Fitting a minibinder to a NarL/FixJ response regulator

A phenylalanine near the start of a helix, flanked by a threonine and a histidine, is the landmark of this site. It belongs to a NarL/FixJ family DNA-binding response regulator from Verrucomicrobiota, and the binder was a helical protein of 94 residues. All structures and binding outcomes here were computed, and none was measured.

Target sequence: MKSLSLLLVEDQVMFLDLLQSMLKTIRAIDRVGTACTLGDARDLCVTHDYDLIISDYMLPDGSAHDLIRDVHRLKPDQDFIILSALPVPEGISENGSPRVYWIDKNNTFHSLKDRIDSLFGSRVKGDDLPVSRLTGREREVLQLIGGGFTSKEIAGRLALSVQTIETHRKSIAKKLGMSGAELVSYGTIFFRS

Starting binder: SREEKLELARRTYNFFVEFVEYLSVDEDFARFILDKIADVLDNPDIDIEDDAEEILRDADDFYKALADDDDDNYRAVFRLFKKLLKYIIDRLRQ

Here is the predicted structure of the unmutated complex.
Amino acid sequence: MKSLSLLLVEDQVMFLDLLQSMLKTIRAIDRVGTACTLGDARDLCVTHDYDLIISDYMLPDGSAHDLIRDVHRLKPDQDFIILSALPVPEGISENGSPRVYWIDKNNTFHSLKDRIDSLFGSRVKGDDLPVSRLTGREREVLQLIGGGFTSKEIAGRLALSVQTIETHRKSIAKKLGMSGAELVSYGTIFFRS
Amino acid sequence: SREEKLELARRTYNFFVEFVEYLSVDEDFARFILDKIADVLDNPDIDIEDDAEEILRDADDFYKALADDDDDNYRAVFRLFKKLLKYIIDRLRQ
Repeated sequence: MKSLSLLLVEDQVMFLDLLQSMLKTIRAIDRVGTACTLGDARDLCVTHDYDLIISDYMLPDGSAHDLIRDVHRLKPDQDFIILSALPVPEGISENGSPRVYWIDKNNTFHSLKDRIDSLFGSRVKGDDLPVSRLTGREREVLQLIGGGFTSKEIAGRLALSVQTIETHRKSIAKKLGMSGAELVSYGTIFFRS
Repeated sequence: SREEKLELARRTYNFFVEFVEYLSVDEDFARFILDKIADVLDNPDIDIEDDAEEILRDADDFYKALADDDDDNYRAVFRLFKKLLKYIIDRLRQ
């Protein structure tokens, strides 16, 4: 299983913290380093390898253009995603700077995730398993379903009503896109220990 | 500078909305916390210190009423909700 290591370069600490937290929920992403300046990002790139660098275009100590130039001298295959509030500069084509991809800073999390999927498809595909979207209680219920327990038995084990367990079964089925019968097979396979 | 801070807060909120939807936490809880931040963003001039503590207490009560949900997803959502709310309040007061 391949794990991705990312570096985020963003001077606004709240957005940096949020984006790091969001990216860490993607199971294929193992590490998310952070830097608040281009200088710190450059230093990290000397001592660490990253599969992807995601950077704001403008930072307090310059533009990401300088970071891209310096990193590509050492690691010419380094992929970058650049977040910019401005249109892509005139004269820069989609392929004008190989392995540098521009995303409008006002784009959503889905746009960023879609780009990561496009760049690293096979490495991130398994990380979007619907099971990662279940609550902790829903995972417990699914695990017991896969163990062959009835709703009544699950209710007893978890000290909940049978109605509550049936509600969880419906929510799990909806989130996984499965029938009740498919949940048994899926739970058996996924939680096998 | 204030306008820049508010724009950053709205951008951060938009990412947070999609993050909450991605994690598929309880729909009623998600709507509650997202609406509260949106209300603060839409009304930046309100006196929000006492309102913020009440909002955080109500959200904490809602989170705890989900009972025995020790899910990392809920914890992450609630932690980020608190940080974002306080960030907006602090920036709008300066």

In the starting model, the binder's first helix lay across the target's F15, L18, L19 and M22 and reached that landmark, F109. Its fourth helix met the target's M14, D17, L18 and S21. Each step below altered the reference, meaning the best design up to that point.

1. S24->D + L80->S lowered predicted binding. The binder's loop residue S24 had no steady contact, while L80, in the fourth helix, rested against the target's L18 and S21. The variant could not be placed reliably, so its new contacts were unknown. Serine may have been too small and polar to cover what leucine had, though the pair did not isolate that effect.

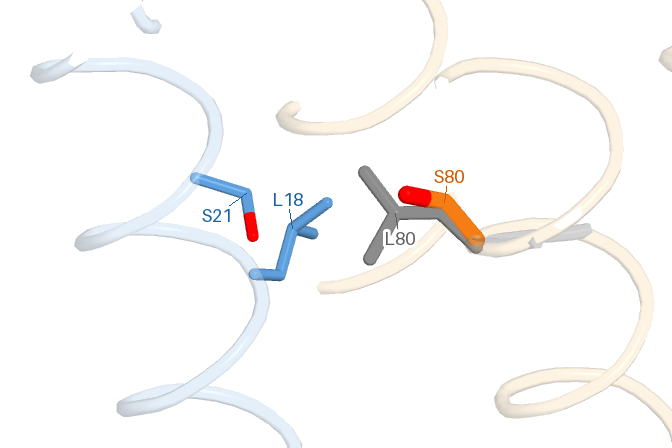
L80->S overlaid on the earlier pose near target L18 and S21, with the old side chain gray, the new one orange and target residues blue. Here and below, any dashes link polar atoms that lie close in one sampled model; only those that persist from model to model count as bonds in the text.

2. As a result of F16->L + Y22->V, predicted affinity fell sharply. Both positions lay in the binder's first helix, F16 against the target's L18 and Y22 against its F109 and K113. No dependable binding arrangement emerged. Each change replaced an aromatic ring with a smaller side chain, and either could have left a gap.

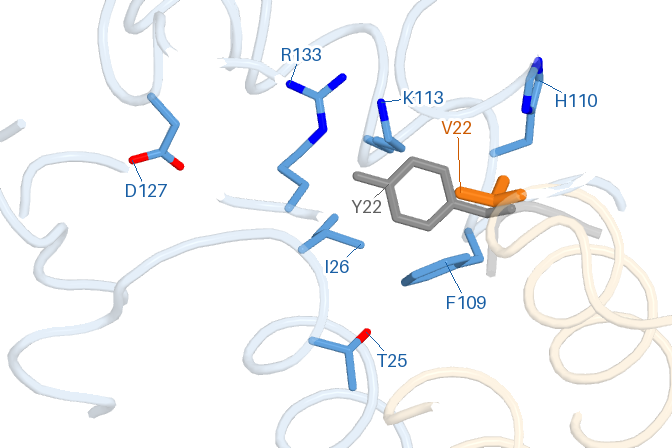
Y22->V with target residues including T25, I26, F109, H110 and K113.

3. With F16->L + N73->Y, the binder was expected to come out far behind the reference. Again the model could not settle on a placement. The binder's N73, in the fourth helix, had made no steady contact, whereas F16 had covered target L18. Two large losses now shared F16->L, which cast suspicion on it without clearing its partners.

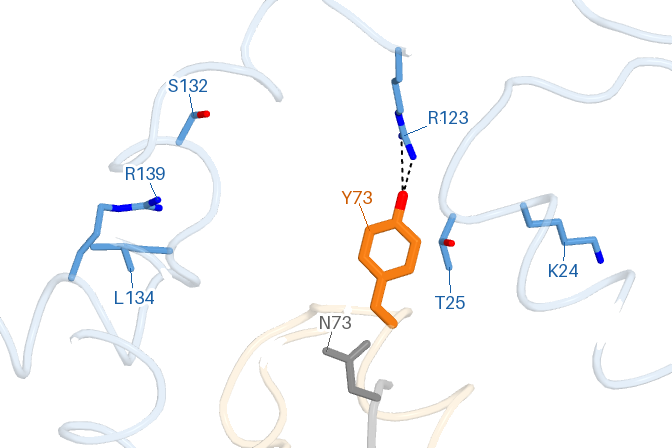
N73->Y with target residues including K24, T25, S132 and L134.

4. Carrying E18->D + F19->P, the binder was predicted to attach much less firmly. Its E18 had hydrogen-bonded to the target's T108 and H110 and to the backbone of F109 and H110, while its F19 had leaned on target M22 and T25. The variant's position was uncertain. Proline lacks the backbone NH that a helix relies on, so it may have distorted the first helix as well as removing a ring.

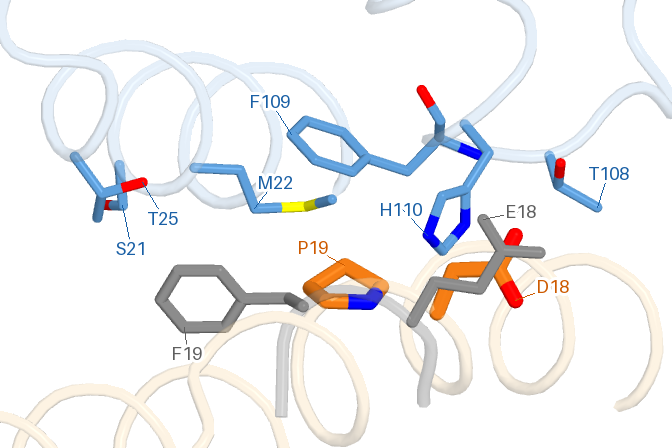
E18->D + F19->P overlaid on the earlier pose, with target M22, T25, T108, F109 and H110.

5. With S24->D + L66->H in place, the binder plausibly bound better, according to the model. Neither position had held a steady contact before. Now binder D24 formed a salt bridge with target K174, and H66, in the third helix, made a backbone hydrogen bond to target T164. The binder's D68 also gained a hydrogen bond to target H168, although its D71 came near the like-charged E138. Either change could have supplied the gain, but D24's presence here made L80->S the likelier cause of the loss in step 1. Both changes entered the reference.

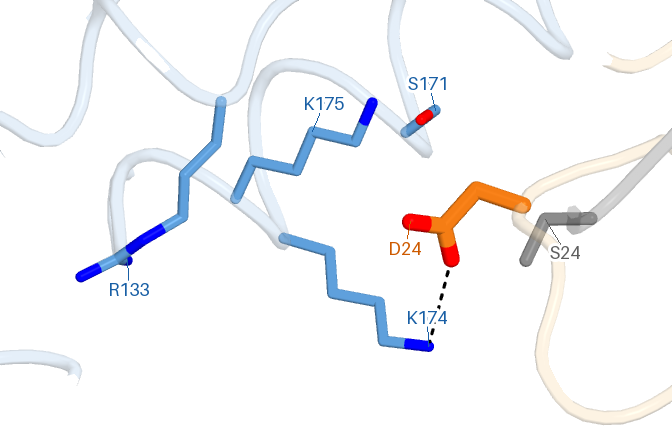
S24->D with target R133, S171, K174 and K175.

6. For D26->N, the computed result was about level with the reference. The binder's loop aspartate had only grazed the target's Q163 and T167, and asparagine made no steady contact. Binder F19 also slipped off target T25. The charge at position 26 seemed to matter little, and the change was not kept.

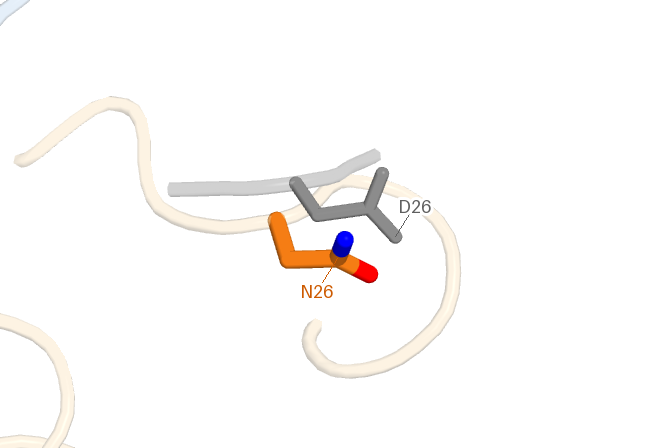
D26->N, with the old binder overlaid on the new pose and no target residue near enough to draw.

7. A65->R + A67->N left predicted affinity roughly flat. The binder's A65, in the third helix, had brushed target T164, and arginine merely brushed S161 as well. In the following loop, N67 gave up alanine's faint contact with target L160. Binder D68 traded its salt bridge to R137 and hydrogen bond to H168 for hydrogen bonds to the target's S161 and T164. The exchange may have been an even one, and the reference stayed.

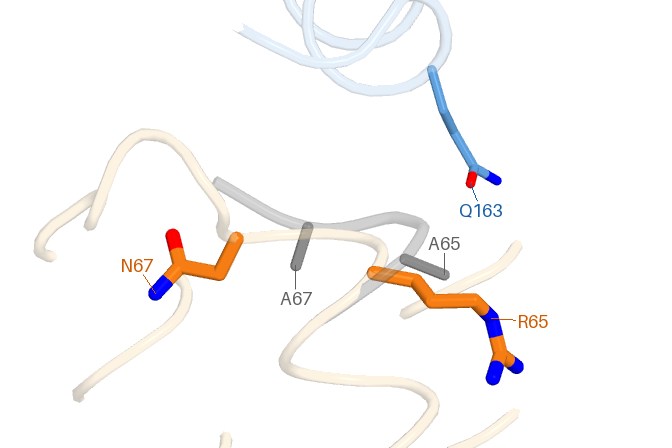
A65->R + A67->N with target Q163.

8. After E18->D + N73->S, modelled affinity held about steady. In the reference, binder E18 lay against the target's F109 and H110. The shorter aspartate kept that packing and added hydrogen bonds to their backbone and to H110, while binder S73 just reached target T135. The added bonds brought no net gain, and neither change was kept. Since D18 was tolerated here, proline became the stronger suspect in step 4.

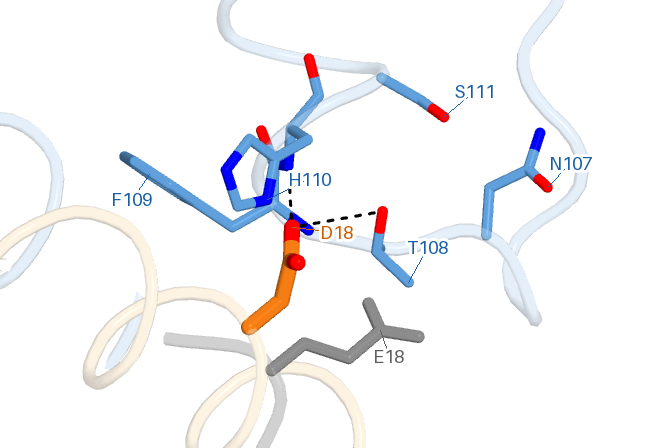
E18->D with target N107, T108, F109, H110 and S111.

9. K83->N + Y87->I was expected to finish well behind the reference. Both residues of the binder's fourth helix had rested on target M14, and K83 had also formed a salt bridge with target D17. The variant found no reliable placement. Asparagine removed the positive charge and isoleucine the broad ring, so either or both may have loosened this edge of the interface.

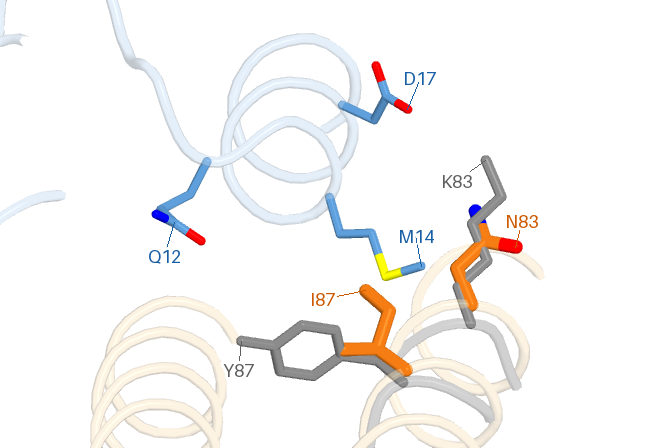
K83->N + Y87->I with target Q12, M14 and D17.

10. Bearing E18->P + D70->E, the binder was modelled to hold on less firmly. Its P18 still lay against the target's F109 and H110, as glutamate had. In the loop, E70 stayed against target R137 but lost the salt bridge that D70 had made. The longer acid may have fitted the arginine poorly, or proline may have strained the first helix.

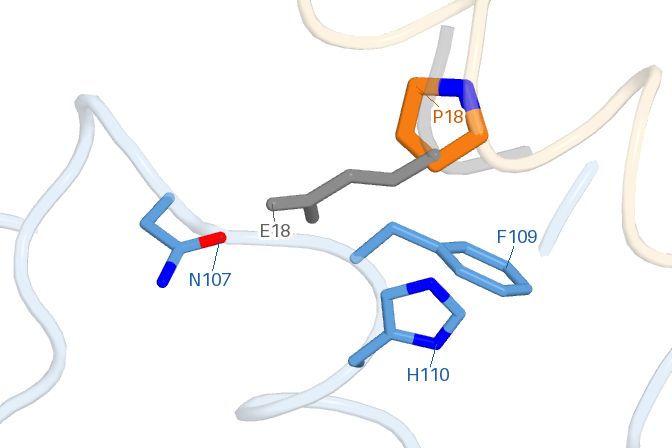
E18->P with target N107, F109 and H110.

11. With Y22->F, predicted binding was far better. The binder's tyrosine had touched the target's T25, I26, F109 and K113. Phenylalanine kept F109 and K113 but exchanged the others for M22 and H110. Binder F19 moved from target T25 onto L18, and E18 gained a hydrogen bond to the backbone of target T108, while binder F15 and Y87 lost contact with target M22 and M14, respectively. Only a hydroxyl had been removed, which suggested that a wholly nonpolar ring seated better between the target's methionine and phenylalanine. This became the reference.

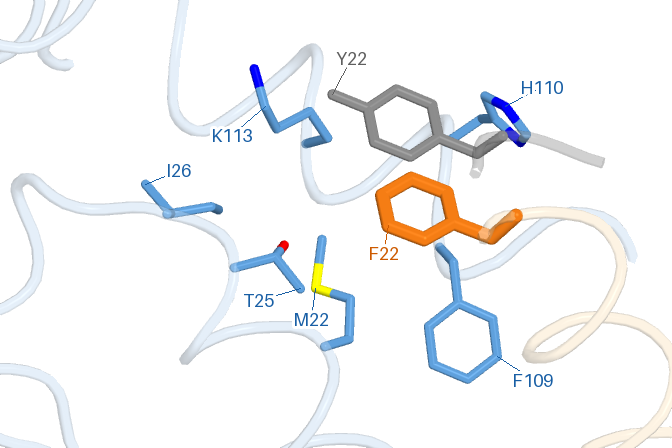
Y22->F with target M22, T25, I26, F109, H110 and K113.

12. The computed result for E18->Y + V25->H was a large loss against the reference. Binder E18 had been nestled against the target's N107, T108 and F109, hydrogen-bonding to the backbone of the latter two. The binder's loop residue V25 had only skimmed target T167. No trustworthy placement was found. Tyrosine may have been too bulky for that stretch of backbone, though the histidine could also have contributed.

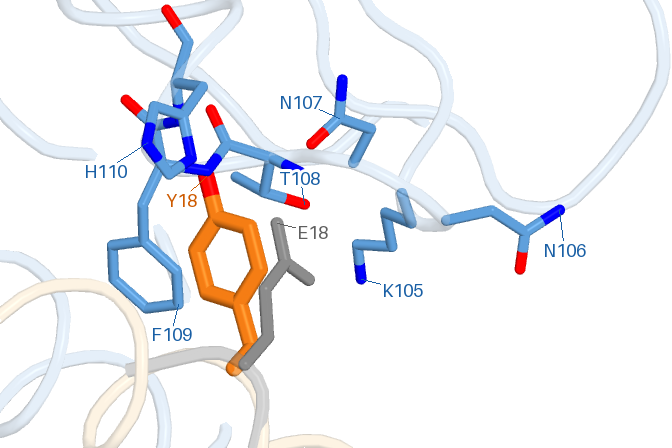
E18->Y overlaid on the earlier pose, with target residues K105 through H110.

13. E18->Q + D35->G raised predicted affinity. Where glutamate had bonded to the backbone of target T108 and F109, glutamine bonded to that of K105, N107 and T108 and lay against N106 and F109. Binder L8 also regained contact with target Q12. An amide can donate hydrogen bonds to backbone carbonyls, which a charged carboxylate cannot, so it plausibly suited this loop. Position 35, in the binder's second helix, had no steady contact before or after, making Q18 the likelier but unproven source of the gain. Both were carried forward.

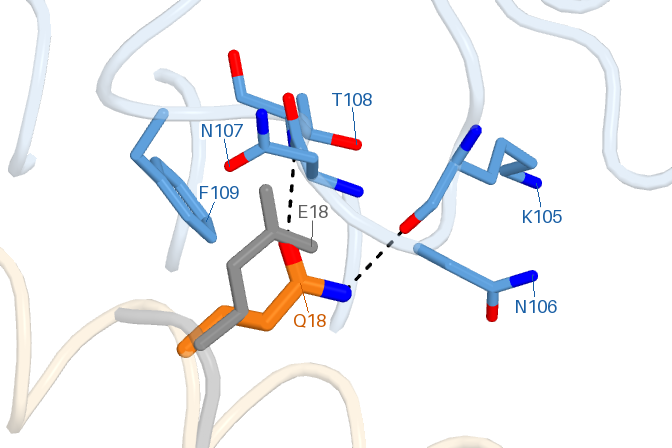
E18->Q with target K105, N106, N107, T108 and F109.

14. F22->Y + A67->S gave a large drop in predicted affinity. The binder's restored tyrosine kept the target's F109 and K113 but lost M22 and H110, and its S67 only grazed target L160 and T164. Along the first helix, T12 left the target's M14 and F15, and Q18 exchanged its bond to the K105 backbone for one to F109. Read alongside step 11, this pointed to the hydroxyl shifting how the helix sat.

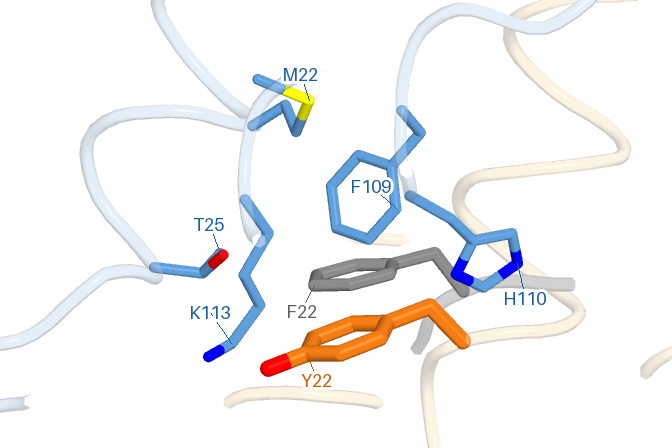
F22->Y with target M22, T25, F109, H110 and K113.

15. The model put Q18->D + F22->Y far behind the reference. Binder D18 hydrogen-bonded to the target's T108, F109 and H110, giving up glutamine's hold on K105 through N107. Binder Y22 again missed target M22 and H110, and the binder's F15 and F16 both came off target L18. Tyrosine could have accounted for much of the loss, so aspartate's share remained unclear.

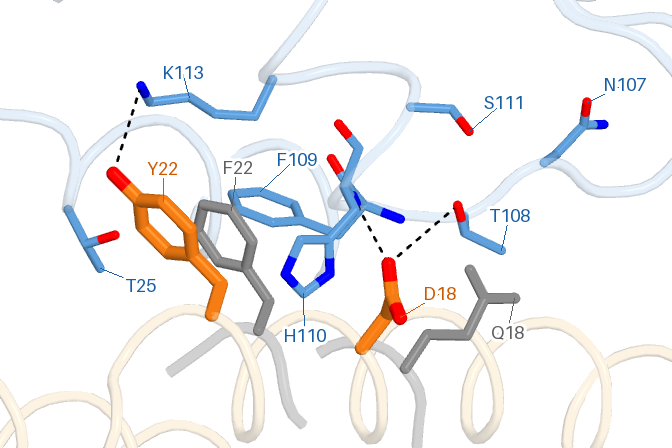
Q18->D + F22->Y with target residues including T108, F109, H110 and K113.

16. Carrying E21->D, the binder was predicted to attach far less firmly. Its E21, in the first helix, had only a glancing contact with target H110, and aspartate had no steady one. That alone hardly explained the drop. However, binder Q18 lost its contacts with the target's K105, N106 and N107, while F19 and F22 reached toward target T25 and I26. Aspartate favors helices less than glutamate does and may have unsettled this one. The change was dropped.

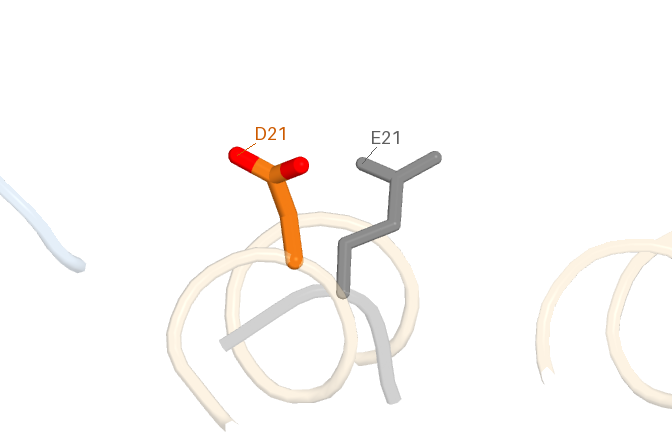
E21->D, with no target residue near enough to draw.

The best design was the one from step 13, carrying E18->Q + Y22->F + S24->D + D35->G + L66->H. It had a confidently modelled interface and was predicted to bind far better than the start.

Final binder: SREEKLELARRTYNFFVQFVEFLDVDEDFARFILGKIADVLDNPDIDIEDDAEEILRDADDFYKAHADDDDDNYRAVFRLFKKLLKYIIDRLRQ

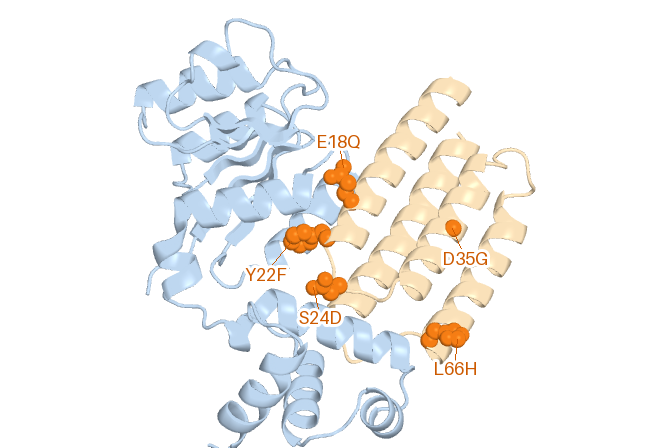
The final complex, with the target pale blue, the binder pale orange and the side chains that differ from the start as orange spheres.

For this target, the predictions favor a first helix with phenylalanines at binder positions 15, 16, 19 and 22, covering the target's F15, L18, L19, M22 and F109. The clearest preference is for phenylalanine over tyrosine at 22. They also favor glutamine at 18, facing the target's backbone from K105 to T108, and glutamate over aspartate at 21, despite its slight contact.

Around that core, the favored binder keeps L80 on target L18, places K83, L84 and Y87 over target M14, and pairs K83 with target D17. Its loops offer aspartates to positive charges, with D24 meeting target K174 and D68 and D70 meeting R137. On the evidence of paired changes, the predictions argue against smaller side chains at the nonpolar contacts, proline in the first helix, a bulky ring at 18 and the loss of those salt bridges.